# Mutating a minibinder against a MIP18 family-like protein from Schistosomatidae

The surface covered by the binder was a largely hydrophobic patch of helices, bordered by charged side chains and acidic loops. It belonged to a MIP18 family-like domain-containing protein from Schistosomatidae, and the binder was a 65-residue helical design. All structures were computed, and the outcomes were judged from those predictions rather than measured.

Target sequence: MLENLNPTLHAPTKPRLNKPSVNLNDFNWDGEREPINAAEIFDHIRDIQDPEHPHSLEVLGVLNDEWIHVNDEESWVCVEYSPTIPGCSMATLIGLAIKVKLIRSLPRRFKIEVKVKPGTHDTEDDINKQLADKERVAAALENPALVKLVNNCLTVPSD

Starting binder: SEEEMRRYHRDASAEVAHASKMSEKFEIFRRNLEKHGLAYLGPGPLDFLIAFAMFMAEFERRRRQ

In silico complex, binder last:
């Protein structure tokens, strides 16, 4: 069984009012449009629910705001995530859920990459190859059964 | 391979009915596909996930009959 029976839990970060822990590209004090930064990306995805455990991806250490890379001028974001164990059987679903959440949350101009953090999963190369294939991901998301699985991960108890 | 599909579906459905976790259901699905010789020629991780999702949708549909 490829289930992490005793996942390590990380102290959840309280909602941030103005604390991006990651970068110096905060433009909202002087920008006409407010640039999207890593802290905003993290806020969109931190509450995604793990498909196996009754915890968010933030609490399980699957997501960390330091692993989010944003270039607002190029309309590009890359999120790396770390499954709780190298043999996690749900790693692909987790990556797809992150990608779908960002597709639904960000302006259409954004190019979204979601990758398994290097060295954290036994089949990371295969997962990354398929998640990067925009046409294959788009075709997969036309499948109602798959969308239902993804939506279950995206259903949070509150805002 | 019609008989194998019936055995596969019966075996997988019976085991899945007793599983409570998504990863456990996915592993049951994967193991039964490997037993019937379908996985090694098969698609990558996203394709397996699609096939699993479709299996689960059919499993739930049949339980309602």
């Amino acid at each position: 069984m490829l289930e992490n029976l005793n996942p390590t839990l990380h102290a959840p970060t309280k909602p941030r009012l103005n604390k991006p822990s990651v970068n110096l590209n905060d433009f909202n004090w002087d920008g006409e449009r407010e640039p999207i930064n890593a802290a905003e990306i993290f806020d969109h995805i931190r509450d995604i629910q793990d498909p196996e455990h009754p915890h968010s991806l933030e609490v399980l250490g699957v997501l960390n705001d330091e692993w989010i890379h944003v270039n607002d001028e190029e309309s590009w974001v890359c999120v790396e995530y770390s499954p709780t164990i190298p043999g996690c059987s749900m790693a692909t679903l987790i990556g797809l859920a992150i990608k779908v959440k960002l597709i639904r949350s960000l302006p259409r101009r954004f190019k979204i990459e979601v990758k398994v953090k290097p060295g954290t999963h036994d089949t990371e190369d295969d997962i990354n190859k398929q998640l990067a294939d925009k046409e294959r991901v788009a075709a997969a998301l036309e499948n109602p059964a798959l969308v239902k699985l993804v939506n279950n991960c995206l259903t949070v108890p509150s805002d | 391979s019609e008989e194998e599909m019936r055995r596969y579906h019966r075996d997988a459905s019976a085991e899945v009915a007793h599983a409570s976790k998504m990863s456990e259901k996915f592993e049951i699905f994967r193991r039964n596909l490997e037993k019937h010789g379908l996985a090694y020629l098969g698609p990558g991780p996203l394709d397996f996930l699609i096939a699993f999702a479709m299996f689960m949708a059919e499993f739930e549909r049949r339980r309602r009959q």

The binder's third helix lay across the helical patch, from target Thr92 and Gln130 to Leu149, while the start of its second helix met target Glu52, Ser89 and Met90. At each step, a script made one or more mutations in the working design, meaning the best binder so far.

## The loop before helix 2 and the target's acidic edge

In step 1, with Lys21Ser/Glu27Arg/Leu46Ile, the predicted association with the target seemed to hold. Binder positions 21 and 27 made marginal contact at most, before or after. Ile46 kept the backbone hydrogen bond and packing with target Gln130 but lost leucine's contacts with target Arg136, Val137 and Ala140. That loss was either tolerable or offset by the other mutations. The starting design stayed in place.

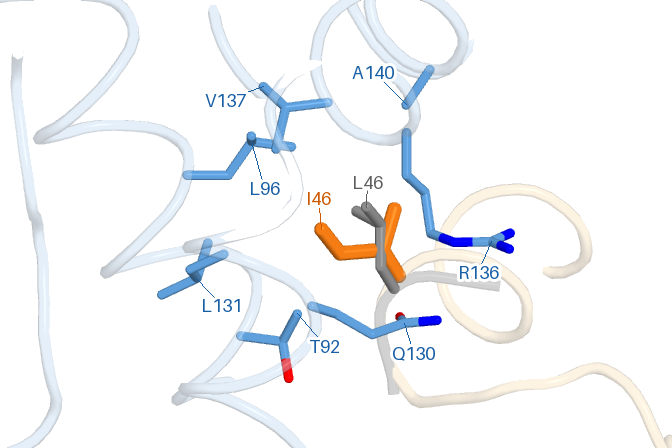
Leu46Ile near target Gln130, Arg136, Val137 and Ala140, with the old side chain gray, the new one orange and target residues blue. Each close-up shows one of several predicted models, with close polar atoms joined by dashes; the text follows the consensus of the predictions, so the two can differ.

Step 2, Lys21Arg alone, did essentially nothing to predicted binding. Lysine had only grazed target Glu3 and Glu52, whereas arginine packed against Glu3, formed a salt bridge with it and hydrogen-bonded to target His53. Binder Ser23 shifted its packing from Glu52 to Glu3. Arginine suited this acidic edge, but exposed salt bridges compete with water and often yield little. The mutation was not kept.

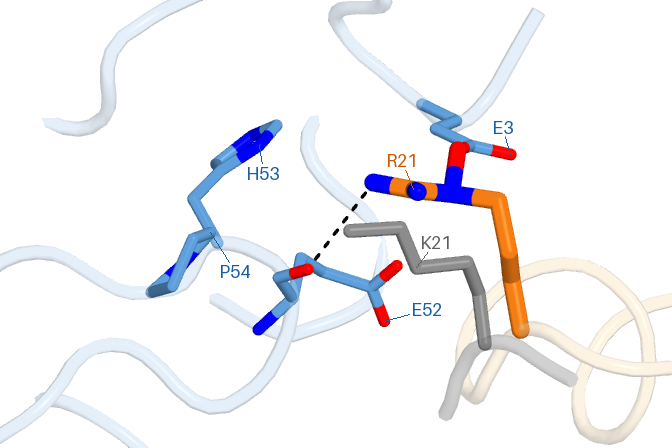
Lys21Arg beside target Glu3, Glu52 and His53.

Step 3, Glu4Arg/Tyr8Met/Lys21Arg, gave a stronger predicted binder and became the working design. Arg21 now formed salt bridges with both target Glu3 and Glu52 and again hydrogen-bonded to His53. Positions 4 and 8, in the binder's first helix, had no steady target contact in either form. Since Lys21Arg alone had been neutral, they may have helped indirectly, through the fold or overall charge, but their roles were not separated.

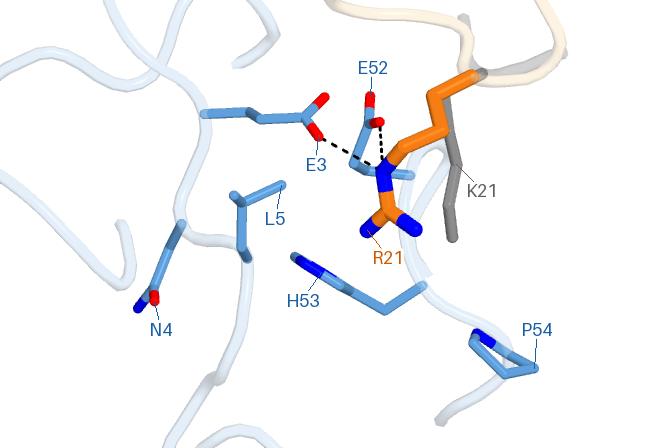
Lys21Arg among target Glu3, Glu52, His53 and Pro54.

For Ser23Thr in step 4, predicted affinity fell far below that of the working design, and the model found no reliable complex. Binder Ser23 had hydrogen-bonded to target Glu3 and Glu52, reaching Glu52 through a backbone bond as well. Threonine retains the hydroxyl, so the trouble may have been its extra methyl group, branching right beside the backbone at the start of a helix.

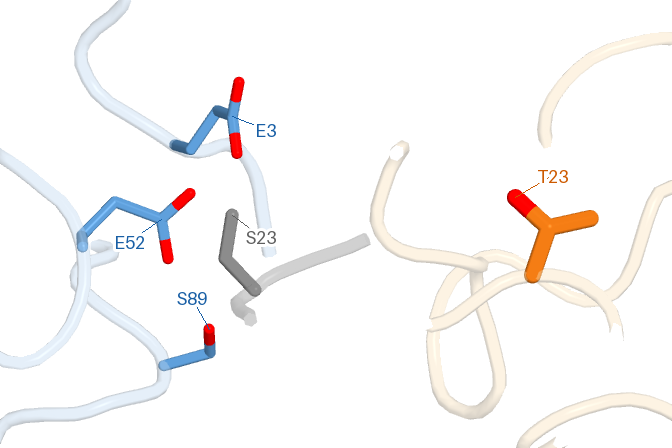
Ser23Thr overlaid on the earlier pose, near target Glu3, Glu52 and Ser89.

## Helices 2 and 3 on the hydrophobic patch

Step 5, Leu46Phe/Ala53Phe/Ala57Ser, underperformed the working design badly in the prediction, with no dependable placement on the target. Binder Leu46 had fitted among target Gln130, Arg136, Val137 and Ala140. Binder Ala53 had sat against target Ala145, Leu146 and Leu149, while Ala57 only brushed Ala145. Aromatic rings in these close quarters plausibly held the helix off the surface, though the step could not single out a culprit.

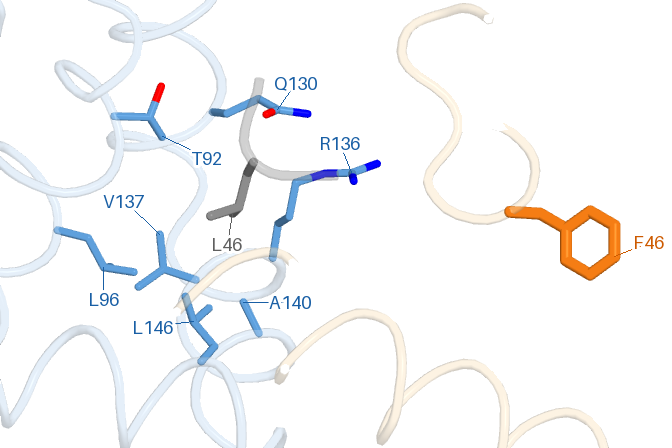
Leu46Phe superimposed on the earlier pose, among target Gln130, Arg136, Val137 and Ala140.

According to the model, Glu24Lys/Phe26Met/Leu49Arg in step 6 likely diminished binding greatly, leaving no credible complex. Binder Glu24 had scarcely reached target Glu3, but Phe26 had covered target Ser89 and Met90, and Leu49 had rested on target Thr92, Leu93 and Leu146. Burying arginine's charge on that greasy surface was the obvious suspect, although losing the ring at 26 could also have mattered.

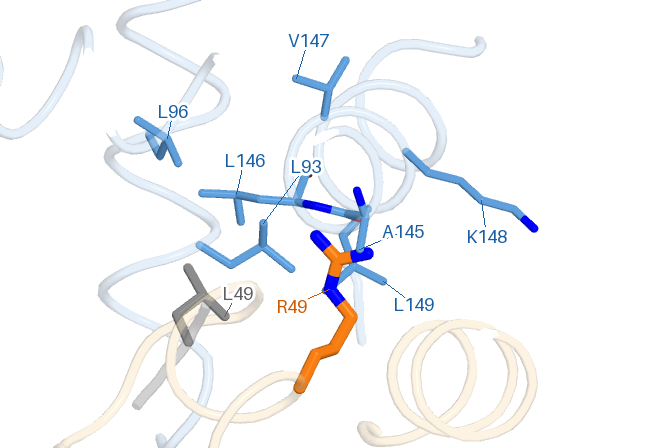
Leu49Arg laid onto the earlier pose, near target Leu93, Leu96, Leu146 and Leu149.

With Ser23Gln in step 7, the modelled association appeared unchanged, so serine stayed. Glutamine gave up serine's side-chain hydrogen bonds to target Glu3 and Glu52, but packed against both, kept the backbone bond to Glu52 and hydrogen-bonded to the backbone of target Leu2. A longer side chain evidently fitted, which supported branching rather than size as threonine's problem.

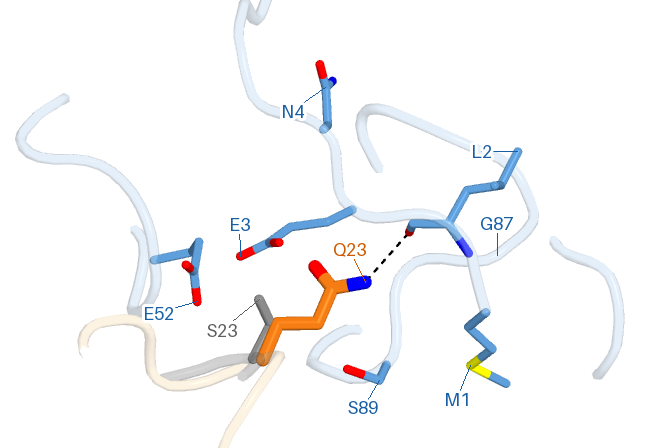
Ser23Gln with target Leu2, Glu3 and Glu52.

Step 8, Asp47Tyr/Leu49Phe/Arg64Thr, reduced predicted binding sharply, and the binder could not be placed with confidence. Thr64 removed a positive charge near target Lys148, which in principle should have been welcome. However, Tyr47 could not reproduce aspartate's salt bridge with target Arg136, and Phe49 put a rigid ring where leucine had met target Thr92, Leu93 and Leu146. Either might have outweighed that relief.

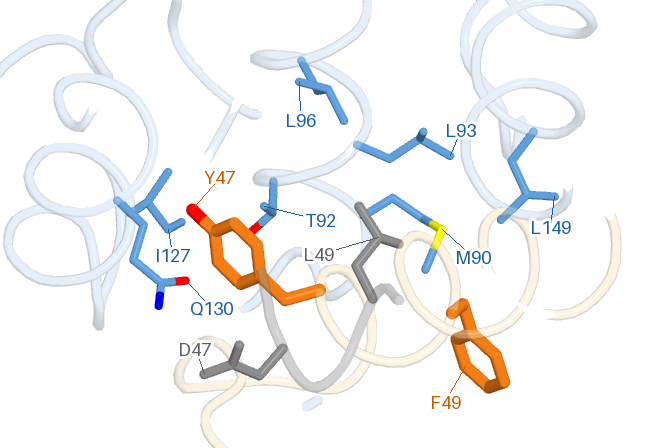
Leu49Phe and Asp47Tyr overlaid on the earlier pose, with target Thr92, Leu93, Leu96 and Gln130.

## The start of helix 3

Pro45Gln, in step 9, was predicted to be an equally effective binder and was not adopted. Proline had packed against target Thr92, Asp126, Ile127 and Gln130, and glutamine retained only Gln130. Binder Leu46 also lost touch with target Ala140, but binder Gly44 gained a backbone hydrogen bond to target Thr92. The helix tip seemed able to trade packing for a polar contact.

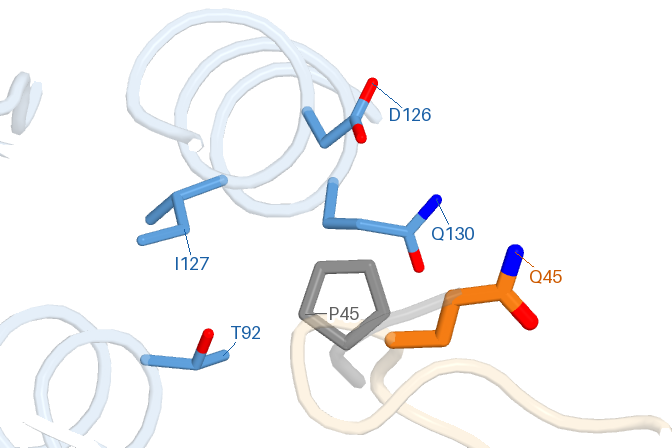
Pro45Gln facing target Thr92, Asp126, Ile127 and Gln130.

In step 10, the predicted affinity of Glu27Leu/Pro45Glu/Arg64Asn showed no real departure from the working design, which was retained. Binder Leu27 added target Ser89 to glutamate's contact with target Met1, and Asn64 removed the like charge near target Lys148. Glu45 kept only target Thr92 and Ile127. Elsewhere, binder Arg21 lost its salt bridge to target Glu52, and Ser23 its hydrogen bond to target Glu3. Gains and losses may have cancelled.

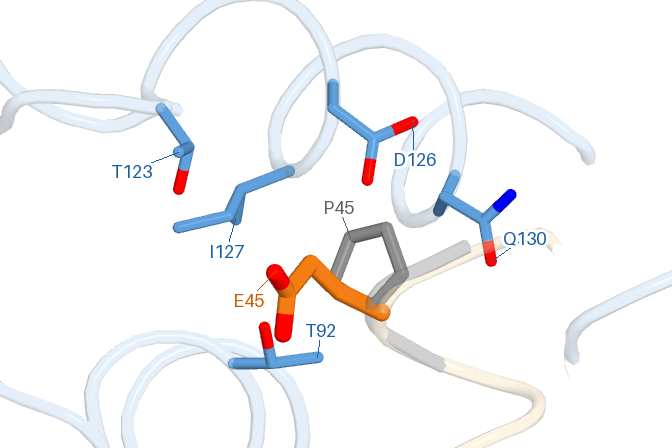
Pro45Glu near target Thr92, Asp126, Ile127 and Gln130.

Step 11, Leu46Phe alone, ranked far behind the working design in the prediction and gave no trustworthy complex. This mutation was therefore sufficient to account for step 5, leaving its companions there unjudged. The recess formed by target Gln130, Arg136, Val137 and Ala140 had accepted leucine and, with less contact, isoleucine. A phenyl ring was probably too bulky.

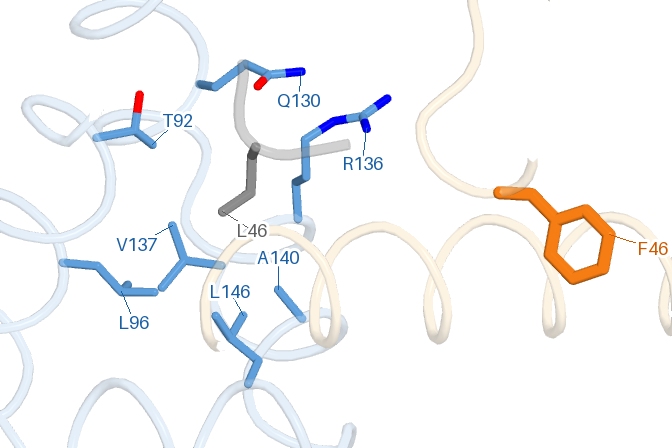
Leu46Phe placed on the earlier pose, beside target Gln130, Arg136, Val137 and Ala140.

## The body of helix 2 and the face of helix 3

The model indicated that Phe29Val, in step 12, likely enhanced binding, and it was carried into the working design. Neither residue at this helix 2 position touched the target steadily, so the contacts did not explain the gain. A smaller side chain might have let the binder's own helices settle differently, but that was only a guess.

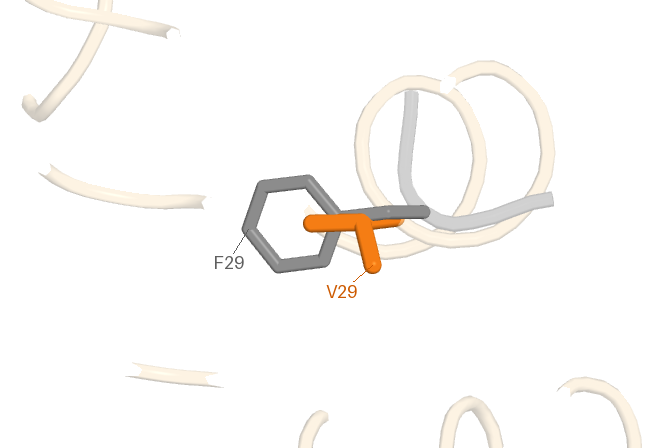
Phe29Val in the binder, with no target residue close enough to be drawn.

With Met54Phe in step 13, the predicted association deteriorated severely, and no convincing bound arrangement emerged. Binder Met54 had leaned on Asn143, in a target loop. Methionine is slender and can bend around an uneven, partly polar surface, which a rigid ring presumably could not do.

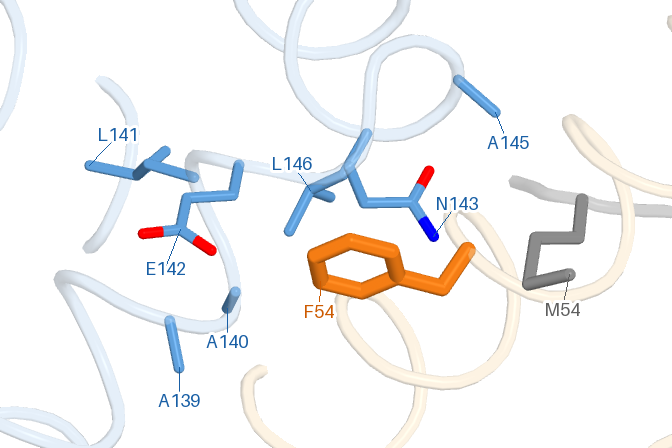
Met54Phe overlaid on the earlier pose, near target Ala140, Asn143 and Leu146.

Step 14, Arg21Met/Leu49Phe/Ile50Val, cut predicted binding heavily, with the binder's position left uncertain. Met21 lacked the charge for arginine's salt bridge with target Glu3, and Val50 shortened the side chain that had reached target Ala140. Phe49 again replaced the leucine on target Thr92, Leu93 and Leu146. Its recurrence from step 8 raised suspicion, but it was never tested alone.

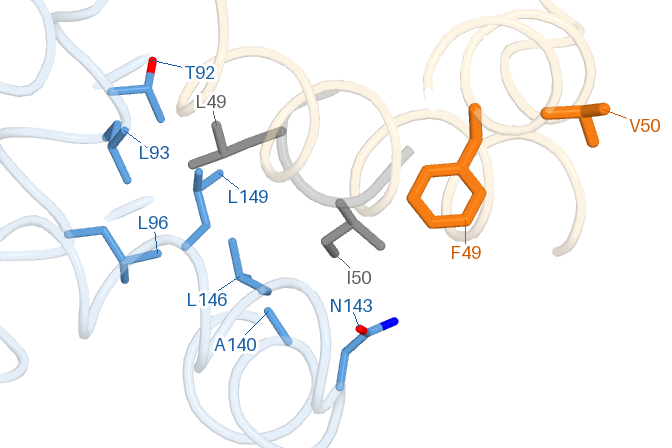
Leu49Phe and Ile50Val superimposed on the earlier pose, near target Thr92, Leu93, Ala140 and Leu146.

Arg21Leu/Glu27Leu/Leu49Met, in step 15, was a much weaker binder in the prediction and had no well-defined complex. Leu21 could not pair with target Glu3, and Leu27 replaced a glutamate that by then had no steady target contact. Met49 stayed hydrophobic but changed the shape presented to target Thr92, Leu93 and Leu146. Any of these could have contributed.

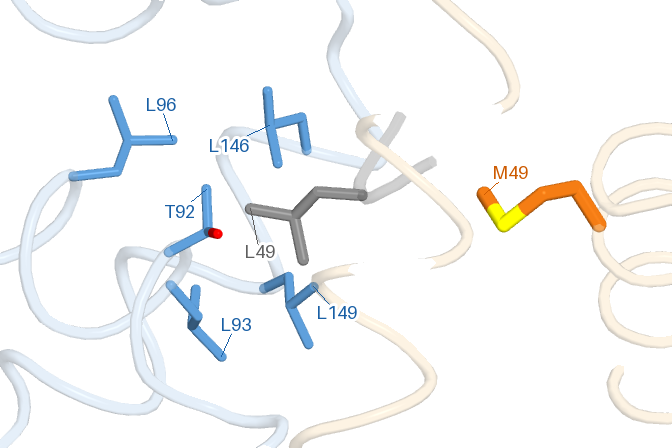
Leu49Met laid onto the earlier pose, among target Thr92, Leu93, Leu96 and Leu146.

For Met22Glu/Leu46Phe/Asp47Asn in step 16, computed affinity declined steeply, and the model could not settle on a placement. Glu22 put a negative charge where methionine had packed on target Met90, close to target Glu52. Asn47 might still have hydrogen-bonded to target Gln130 but could not form aspartate's salt bridge with Arg136. Because Leu46Phe had been so damaging by itself, little could be concluded about the other two.

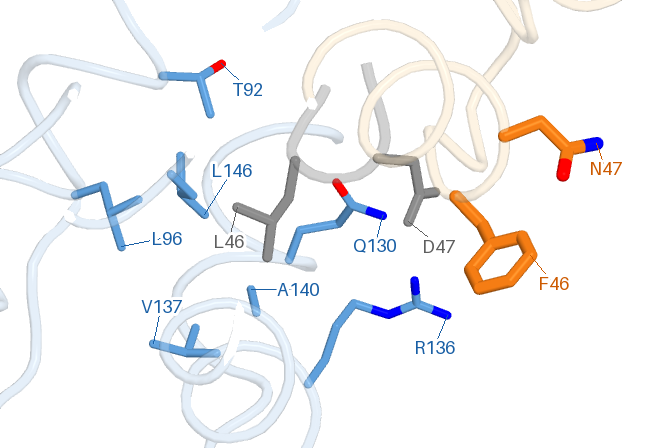
Leu46Phe and Asp47Asn on the earlier pose, with target Gln130, Arg136, Val137 and Ala140.

## The rim around target Lys148 and Ser89

Step 17, Glu60Asn, fell far short of the working design in the prediction, with no reliable complex. Binder Glu60 had formed a salt bridge with target Lys148 in the starting design but now made only glancing contact, too little to explain so large a drop. Its charge may have offset nearby binder Arg64, or asparagine, a poor helix former, may have weakened helix 3.

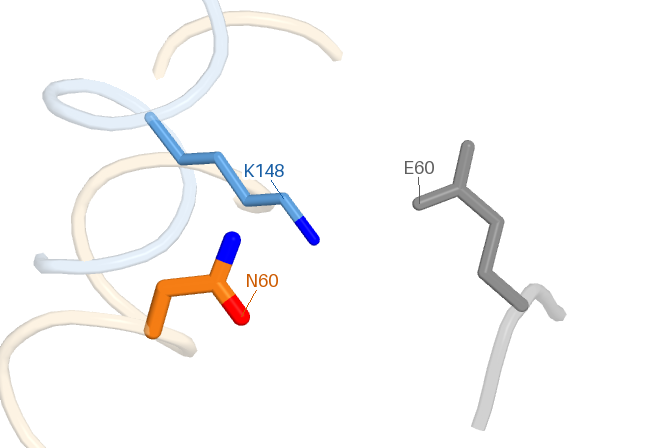
Glu60Asn overlaid on the earlier pose, near target Lys148.

By the model's account, Glu27Leu alone in step 18 likely diminished binding a great deal, again without a dependable placement. Binder Glu27 had no steady target contact, so no lost interaction explained this. The mutation could have accounted for step 15, yet it had been tolerated in step 10, with different companions and before Phe29Val. Its effect apparently depended on the rest of the binder.

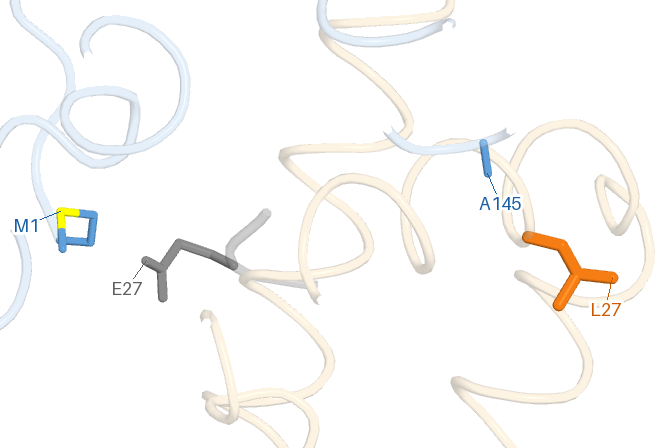
Glu27Leu placed on the earlier pose, with target Met1 and Ala145.

With Phe26Tyr/Glu27Asp/Ala53Leu in step 19, the predicted association worsened markedly, although a complex was still modelled. Each mutation added contact: binder Tyr26 reached target Ser89 as well as Met90, Asp27 hydrogen-bonded to Ser89, and Leu53 added target Leu149 to Ala145 and Leu146. Yet along helix 3, binder Asp47 lost its hydrogen bond to target Gln130, Phe52 came off target Leu149, and Met54 left target Asn143. The larger residue at 53 may have propped the helix up, though it was not isolated.

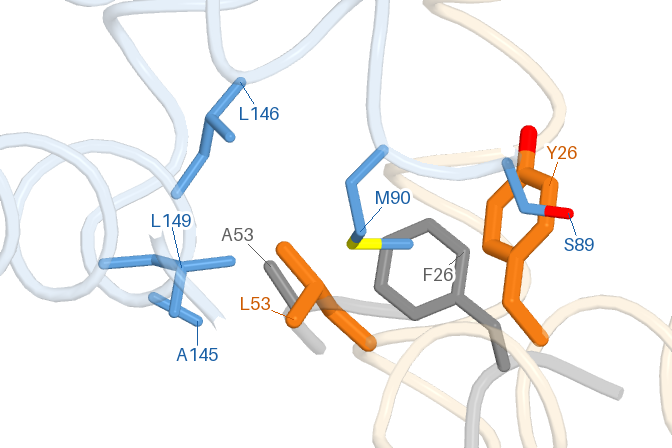
Ala53Leu and Phe26Tyr with target Ser89, Met90, Ala145, Leu146 and Leu149.

## What this target wants from a binder

The best design came from step 12 and carried Glu4Arg/Tyr8Met/Lys21Arg/Phe29Val. It was predicted to bind far better than the start, with a confidently modelled interface, even though Arg21 was the only new residue in steady contact with the target.

Final binder: SEERMRRMHRDASAEVAHASRMSEKFEIVRRNLEKHGLAYLGPGPLDFLIAFAMFMAEFERRRRQ

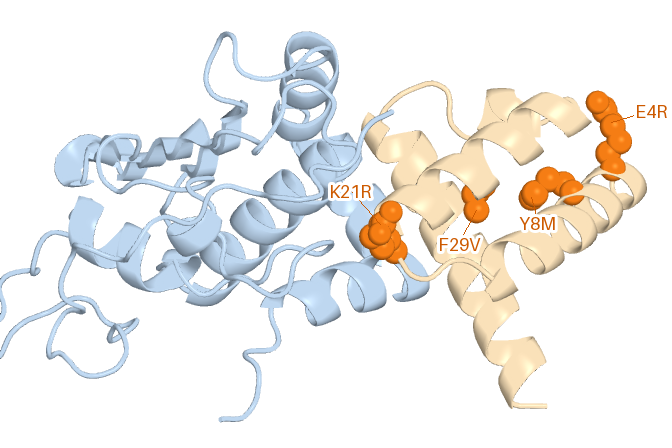
The whole final complex, with the target pale blue, the binder pale orange and side chains that differ from the start as orange spheres.

The predictions favored a close-fitting, mostly aliphatic face on binder helix 3: Leu46 in the recess by target Val137, Leu49 on target Leu93 and Leu146, Ile50 on target Ala140, a small Ala53 against target Ala145, and a flexible Met54 at target Asn143. Binder Phe52 covered target Leu149, while Met22 and Phe26 covered target Met90. Position 45 was more forgiving, accepting proline, glutamine or, in combination, glutamate.

Around that core, they favored complementary polar groups: binder Asp47 opposite target Arg136, Glu60 near target Lys148, and Arg21 with serine or glutamine at 23 facing target Glu3 and Glu52.

The clearest things to avoid were phenylalanine at binder positions 46 or 54, threonine at 23, asparagine at 60 and, in the final background, leucine at 27. Replacing Leu49 or enlarging Ala53 also fared poorly, but only ever alongside other mutations. Extra contacts counted for little in these predictions when the rest of helix 3 lost its hold.